Nanobody substitutions against an antibiotic biosynthesis monooxygenase

Target, antibiotic biosynthesis monooxygenase (possibly one domain of it): MGFVIVYRWEIRPGKESQFRQSWEALSQQYCQLYGAEAARLHRGEEQVWMAWTAWPSREQYFLAMERGVPDPEIVEAMDAAVSRRLEPEFLVLEATVE
Starting nanobody, the first template, numbered sequentially along the chain: DVQLVESGGGSVQAGGSLRLSCAASGKISSSYVMGWFRQAPGKEREGVAAGFSFNGFKYYADSVKGRFTVSLDNAENTVYLQMNSLKPEDTALYYCAAGYSTGIPVSSLEGYKYWGQGTQVTVSS

In silico complex, binder last:
Amino acid sequence: MGFVIVYRWEIRPGKESQFRQSWEALSQQYCQLYGAEAARLHRGEEQVWMAWTAWPSREQYFLAMERGVPDPEIVEAMDAAVSRRLEPEFLVLEATVE
Amino acid sequence: DVQLVESGGGSVQAGGSLRLSCAASGKISSSYVMGWFRQAPGKEREGVAAGFSFNGFKYYADSVKGRFTVSLDNAENTVYLQMNSLKPEDTALYYCAAGYSTGIPVSSLEGYKYWGQGTQVTVSS
């Protein structure tokens, strides 16, 4: 959980289910195959969707990404549902309150 | 089929900057890695930088980290390499590449399906 990436997208009208299903499938592969710890997808009130994705460290994230995508067809299906991608934000855990 | 055309190469003194461009002549899948490789005289071709358009991930070889920046423009089907603080060791023929990299390191030649013809970068001391 020490390293988090926040992704944001605008989703093409009518493609919300395709995006969600593709995102879920891809995120499961990142967790199962590449060592991601958690991923959460949120639908924003302003038509912007957001995912919070967690990794053990920046190094583990970069090593995973250097292996390429786990399933190109899932990435293509997810991207086809997107009208716009915003720049990702990279975050380091600073404090936790439970 | 996709054709890649590099531009922006040239000669510069050490410490200078250059910006390389690579335009694709067809639709590049968003799952493709787009990357830059280089080959110096008498050496093997090596990975320099690479990026995915769908998630913004970027890879850099240790020798260029902090000096080079890769960026992708999906609307223009173009990848760029901004090269700052150039050293004579950066002298090489620079190639643009694109392809699927399933389970293969993005720095590896084997993951790339399409290649440009190269643009020469020469850095004088």
The structures and binding effects described here are all computed, not measured.

Step 1 makes two substitutions in the nanobody's third binding loop (CDR3): Tyr100 to Arg and Ser107 to Tyr. What the old residues touch is unknown, because the starting nanobody has no dependable modelled placement on the target. The pair is predicted to stabilize the complex and becomes the template. A placement now emerges, with Arg100 packed on the target's Pro72 and Tyr107 only grazing its Glu66. Arginine's positive charge probably suits this area, where the target's Glu73 and Glu76 lie close by, but the two changes are not separated.

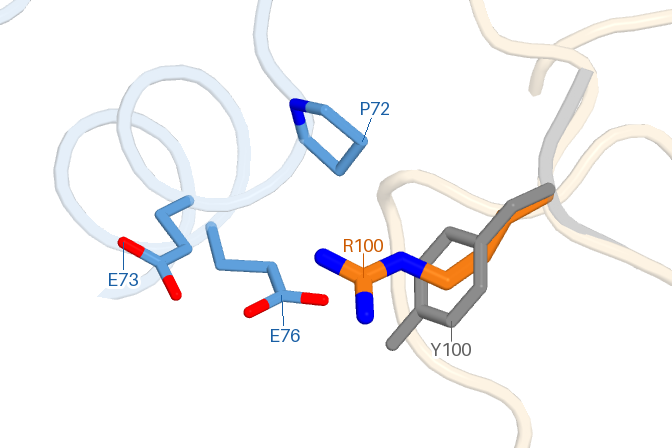
Tyr100 to Arg in the nanobody, with the old side chain gray, the new one orange, and the target's Pro72, Glu73 and Glu76 blue. These views use one predicted model apiece and draw its polar contacts as dashes; only those that persist from model to model count as bonds in the text.

Step 2 combines Ser53 to Val, in the second loop (CDR2), with Ile104 to Tyr, in CDR3. Ser53 uses its backbone to hydrogen-bond the target's Arg85, and Ile104 pairs backbone to backbone with the target's Arg67. The calculation disfavors the pair, and the template stays as it was. Val53 keeps its hydrogen bond, while Tyr104 has only light contact with the target's Glu66, Arg67 and Gly68. The backbone pairing to Arg67 is lost at Ile104 and also at neighboring Gly103, perhaps because the larger tyrosine disturbs this stretch.

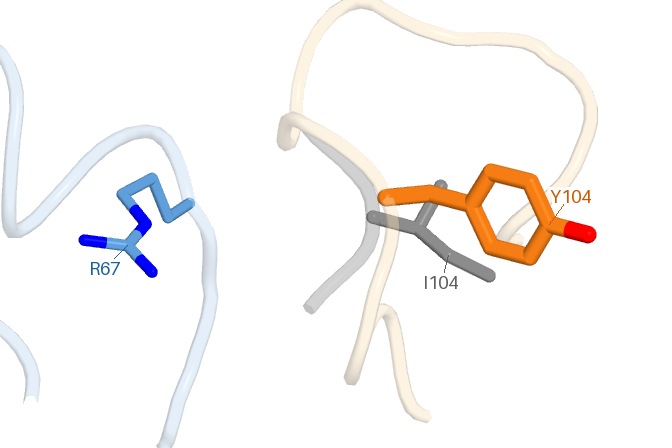
Ile104 to Tyr in the nanobody, with the target's Arg67.

In step 3 the substitutions are Met34 to Leu, in the first loop (CDR1), and Phe57 to Met, in CDR2. Met34 has no steady contact with the target; Phe57 packs on the target's Tyr61, Phe62, Met65 and Glu66. The modelled interface improves, and both changes are carried forward. Leu34 still touches nothing steadily, and Met57 keeps only Met65. Elsewhere, Phe52 now packs on the target's Val75, while Ser101, through its side chain, and Thr102, through its backbone, both hydrogen-bond the backbone of Val69. Ile104 loses its pairing with Arg67. A slimmer, flexible methionine may let the loops settle closer, though the pair is not separated.

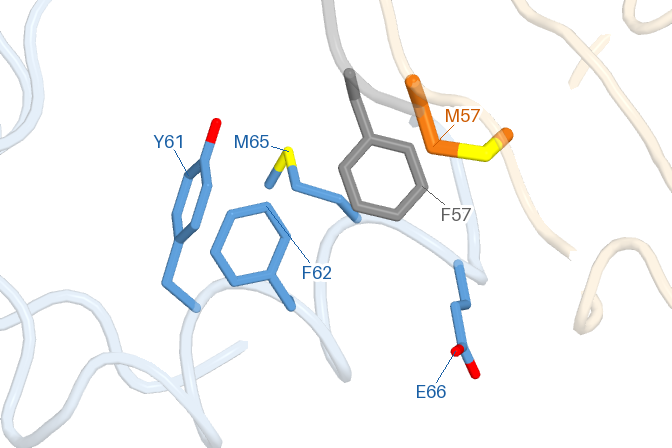
Phe57 to Met in the nanobody, with the target's Tyr61, Phe62, Met65 and Glu66.

Step 4 tries Ser29 to Asp, in CDR1, together with Phe54 to Val, in CDR2. Ser29 lightly touches the target's Glu76. Phe54 is buried against Leu26, Val69, Val75 and Met78 of the target, and its backbone hydrogen-bonds Arg85. This pair is predicted to destabilize the complex strongly, so the template is unchanged. No reliable placement remains from which to read new contacts. Valine is much smaller than phenylalanine and probably fills the greasy patch poorly, but Asp29, a negative charge near Glu76, could also be to blame.

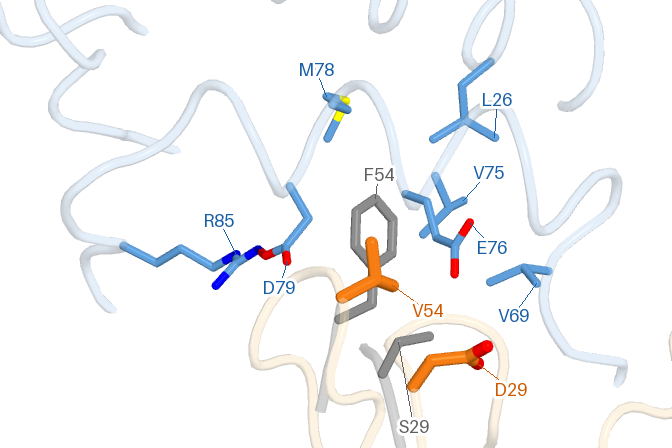
Phe54 to Val and Ser29 to Asp in the nanobody, with the target's Leu26, Val69, Val75, Glu76, Met78, Asp79 and Arg85.

Step 5 is a single substitution in CDR3, Val106 to Trp. Val106 pairs backbone to backbone with the target's Glu66 and packs on it. The variant is predicted to bind much more weakly, and it is set aside. Yet Trp106 keeps both contacts, and Tyr59 gains packing on the target's Met65 and a side-chain hydrogen bond to its backbone. The one loss is Phe52's packing on Val75, which hardly explains so large a drop.

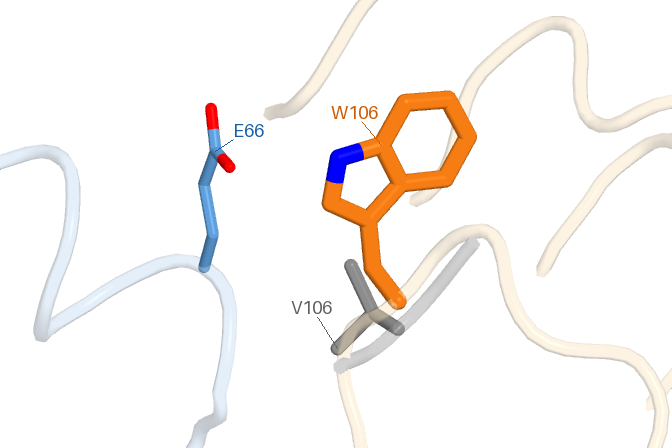
Val106 to Trp in the nanobody, with the target's Glu66.

Step 6 changes Gly111 to Ala, near the end of CDR3, where the glycine has no steady contact with the target. The calculation favors it, and Ala111 joins the template. The alanine makes no steady contact either, and Ser30 even loses its packing on the target's Asp79. Any benefit is therefore probably indirect: alanine is less flexible than glycine and may steady the loop.

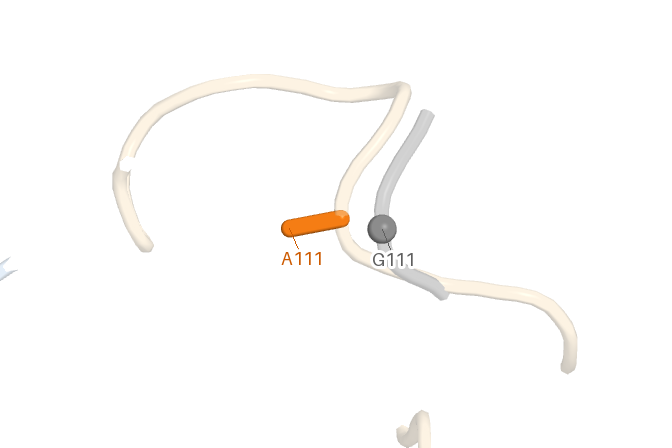
Gly111 to Ala in the nanobody, with no target residue close enough to be drawn.

Step 7 returns to Val106 to Trp, now on a template that differs from the one in step 5 only by Ala111. Val106 again pairs with the backbone of the target's Glu66 and packs on that residue. This time the complex is predicted to be stabilized, and Trp106 is kept. It holds both contacts, Met57 adds packing on the target's Phe62, and Tyr59 again gains its packing and hydrogen bond at Met65. The tryptophan's effect thus seems to depend on residue 111, though the contacts do not show how.

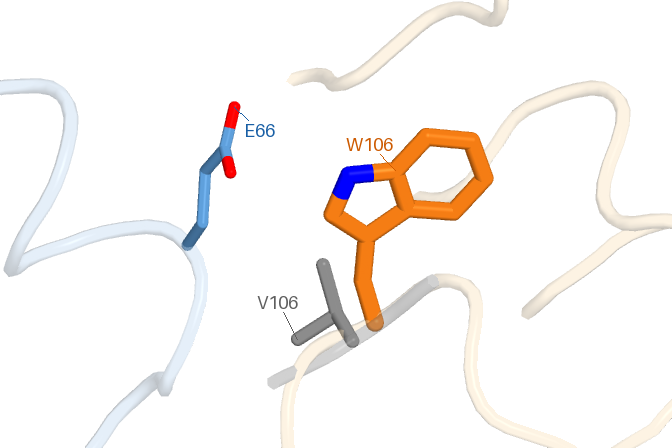
Val106 to Trp in the nanobody carrying Ala111, with the target's Glu66.

Step 8 tests Ile104 to Tyr on its own. In the current template Ile104 only brushes the target's Glu66 and Arg67. The modelled interface deteriorates badly, and isoleucine stays. Tyr104 pairs through its backbone with the target's Gly68, and Ser29, Ser30 and Phe52 gain contacts with Glu76, Asp79 and Glu66. Against that, Phe52 leaves Val69, Phe54 leaves Leu26, and Thr102 loses its backbone pairing with Val69. The bulkier tyrosine may push the loops out of register.

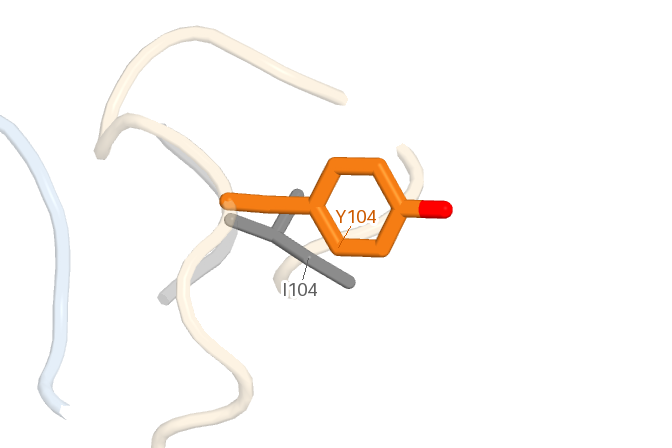
Ile104 to Tyr in the nanobody, with no target residue close enough to be drawn.

Two CDR2 substitutions make up step 9: Phe54 to Met and Gly56 to Tyr. Phe54 packs on the target's Leu26, Val69, Val75 and Met78, while Gly56 barely reaches Arg85. Together they are predicted to bind more weakly, and the template stands. Met54 packs only on Val75, though its backbone hydrogen-bonds Arg85, and Tyr56 finds new packing on the target's Glu87 and Pro88. Tyr59 shifts its hydrogen bonds to the backbones of Phe62 and Glu66. The likeliest cost is the broad aromatic surface lost at 54, but Tyr56 cannot be excluded.

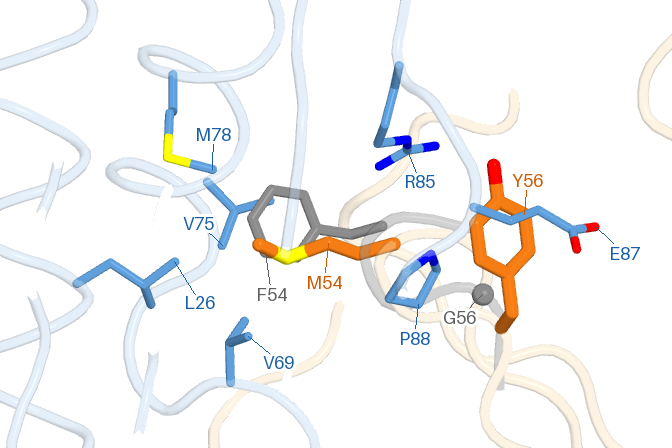
Phe54 to Met and Gly56 to Tyr in the nanobody, with the target's Leu26, Val69, Val75, Met78, Arg85, Glu87 and Pro88.

Step 10 replaces Gly103, in CDR3, with Arg. The glycine pairs backbone to backbone with the target's Val69. The calculation strongly disfavors the arginine, which is dropped. On paper it gains: the Val69 pairing survives, and the new side chain packs on the target's Pro70 and hydrogen-bonds its backbone. Ser31's packing on Val75 is lost. The contacts do not account for the result, although a positive charge near the target's Arg67 may be unwelcome.

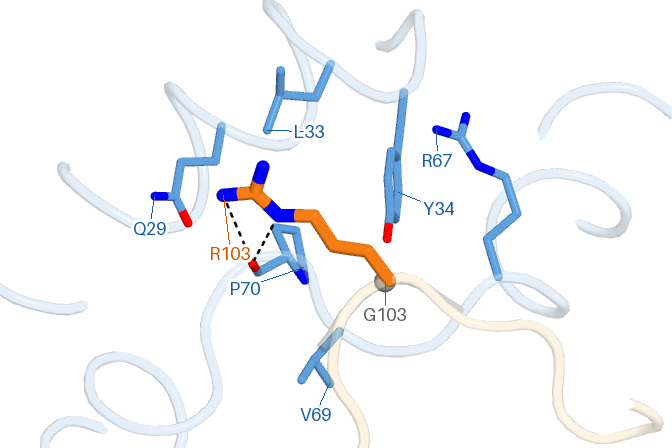
Gly103 to Arg in the nanobody, with the target's Gln29, Leu33, Tyr34, Arg67, Val69 and Pro70.

In step 11, Ser101 becomes Asn. This CDR3 serine hydrogen-bonds the backbone of the target's Val69 through its side chain. The change is predicted to destabilize the complex strongly, and serine is retained. No trustworthy placement is left to compare. Asparagine can also hydrogen-bond, so its greater size is the likelier problem.

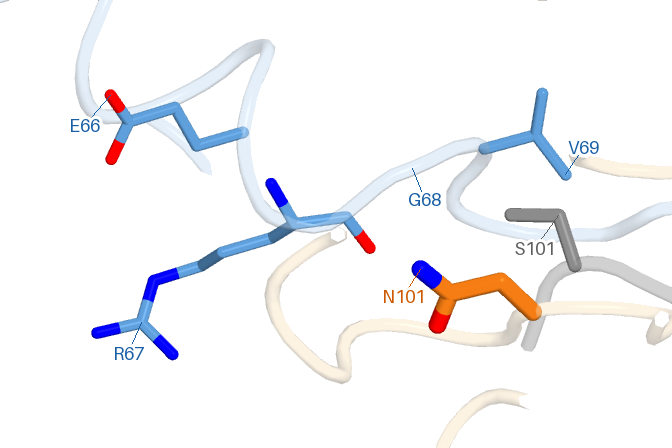
Ser101 to Asn in the nanobody, with the target's Glu66, Arg67, Gly68 and Val69.

Step 12 makes three CDR2 substitutions: Ser53 to Arg, Asn55 to Ser and Lys58 to Thr. Ser53 lightly touches the target's Arg85, Asn55 grazes Met65 and Arg85, and Lys58 has no steady contact. The trio is predicted to bind more tightly and enters the template. Arg53 makes no steady contact, Ser55 grazes the same two residues, and Thr58 just meets Phe62. The clearer gains are in CDR1, where Ser29 hydrogen-bonds and packs on the target's Glu76 and Ser30 packs on Asp79. Phe52 and Met57 lose their packing on Val69 and Met65. The benefit may be indirect, and no single change can claim it.

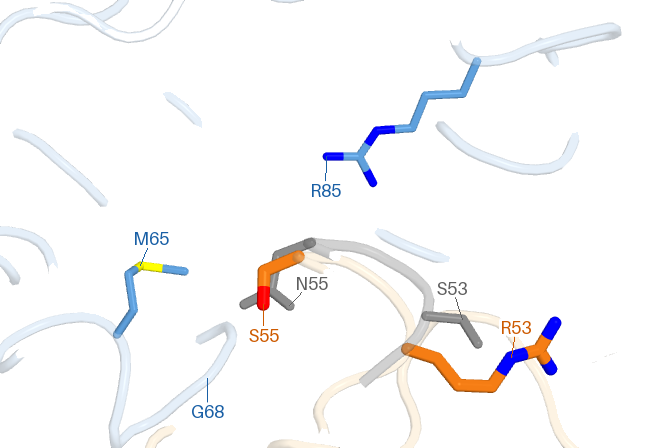
Asn55 to Ser and Ser53 to Arg in the nanobody, with the target's Met65, Gly68 and Arg85.

Step 13 alters CDR3 at three points: Arg100 to Ile, Gly103 to Arg and Trp106 to Pro. Arg100 packs on the target's Pro72 and forms a salt bridge with Glu76. Gly103 pairs with the backbones of Arg67 and Val69, and Trp106 pairs with and packs on Glu66. The modelled interface deteriorates severely, so none is adopted. No dependable placement survives. Isoleucine, being uncharged, cannot replace the salt bridge, but the three effects are not separated.

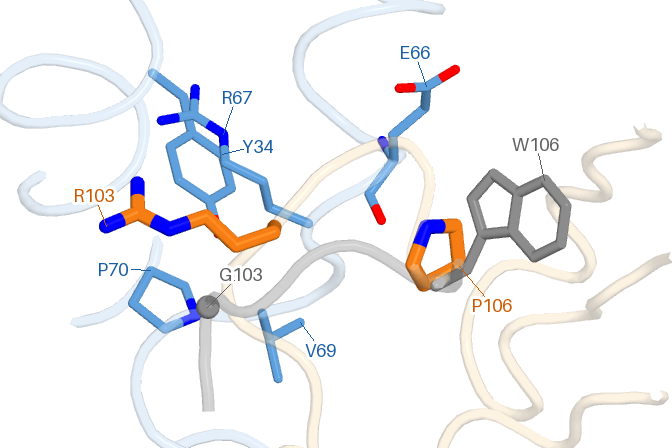
Gly103 to Arg and Trp106 to Pro, laid onto the earlier design's pose, with the target's Tyr34, Glu66, Arg67, Val69 and Pro70.

Step 14 brings Ser30 to Thr and Ser31 to Asn, in CDR1, and Ser101 to Asp, in CDR3. Ser30 packs on the target's Asp79; Ser31 packs on Pro72 and Glu76 and hydrogen-bonds Glu76; Ser101's side chain hydrogen-bonds the backbones of Arg67 and Val69. The combination is predicted to bind far more weakly, and the serines remain. Again the placement is lost. All three new side chains are larger than serine, which may crowd close contacts, though the share of each is unknown.

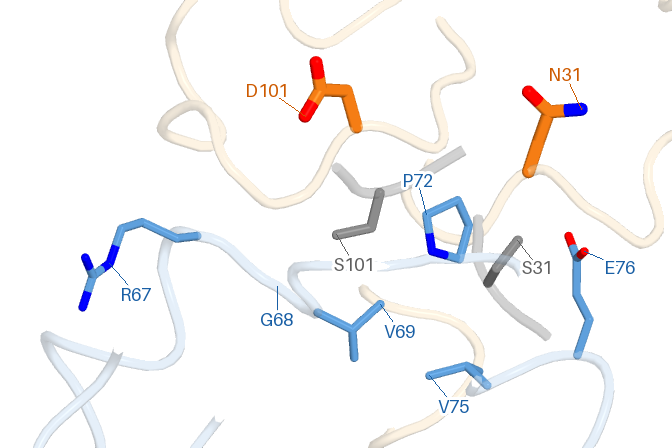
Ser101 to Asp and Ser31 to Asn, laid onto the earlier design's pose, with the target's Arg67, Gly68, Val69, Pro72, Val75 and Glu76.

Step 15 pairs Tyr59 to Val, in CDR2, with Thr102 to Val, in CDR3. Tyr59 packs on the target's Phe62, Met65 and Glu66, and its side chain hydrogen-bonds the backbones of Phe62 and Glu66. Thr102 packs on Pro72. The calculation strongly disfavors the pair, and the template holds. Val59 barely touches Glu66, whereas Val102 packs on both Pro70 and Pro72. Ser101 loses its hydrogen bond to Val69, and Arg100 its packing on Pro72. Valine has neither tyrosine's ring nor its hydroxyl, a probable but unisolated cause.

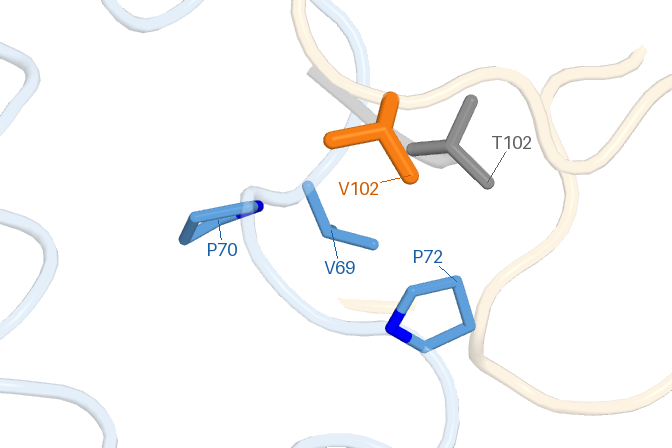
Thr102 to Val in the nanobody, with the target's Val69, Pro70 and Pro72.

Step 16 substitutes Phe52 to Leu, in CDR2, and Arg100 to Leu, in CDR3. Phe52 packs on the target's Glu66, Arg67 and Gly68, and Arg100 packs on Pro72 and holds its salt bridge with Glu76. The pair is predicted to destabilize the complex strongly and is not carried forward. No reliable placement remains. Leucine cannot supply arginine's charge, though the loss of the ring at 52 may matter too.

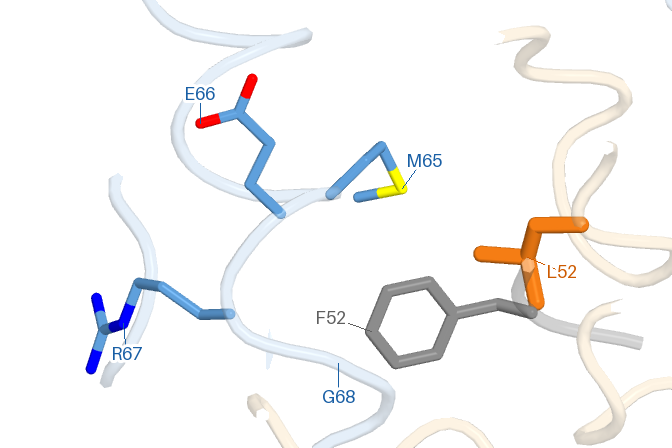
Phe52 to Leu in the nanobody, with the target's Glu66, Arg67, Gly68 and Met65.

The best design overall is the template set at step 12, predicted to bind far more tightly than the starting nanobody: DVQLVESGGGSVQAGGSLRLSCAASGKISSSYVLGWFRQAPGKEREGVAAGFRFSGMTYYADSVKGRFTVSLDNAENTVYLQMNSLKPEDTALYYCAAGRSTGIPWYSLEAYKYWGQGTQVTVSS

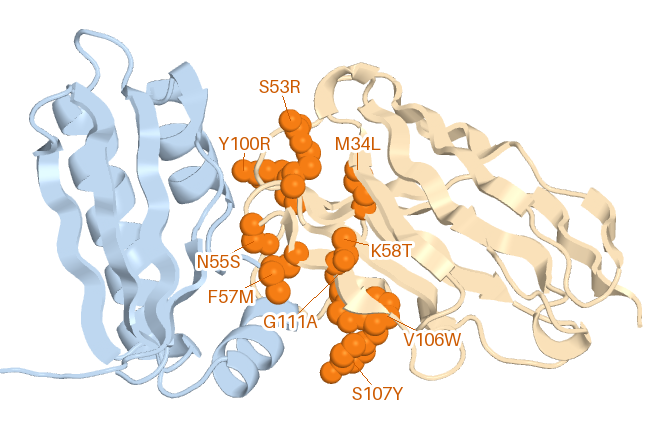
The whole final complex, with the target pale blue, the nanobody pale orange, and the side chains that differ from the start shown as orange spheres.

For this target, the predictions favor a nanobody that sets aromatic side chains against its greasy surface and a positive charge against its acidic edge. Phe54 covers Leu26, Val69, Val75 and Met78, while Phe52 and Tyr59 work around Phe62 to Gly68; smaller replacements at all three fare worse, though always in combinations. Position 100 wants arginine for Glu76, as both uncharged replacements sit in losing sets. Position 101 wants a small serine: asparagine fails alone, and aspartate fails in company. Gly103 and Ile104 are best left alone, since arginine and tyrosine respectively are disfavored there even as single changes. Trp106 is favored only with Ala111 in place, so a substitution that fails once may merit another try when its surroundings change. In CDR1, small serines at 29 to 31 suit Glu76 and Asp79, and bulk or negative charge there is best avoided, with the caution that those changes were never tested singly.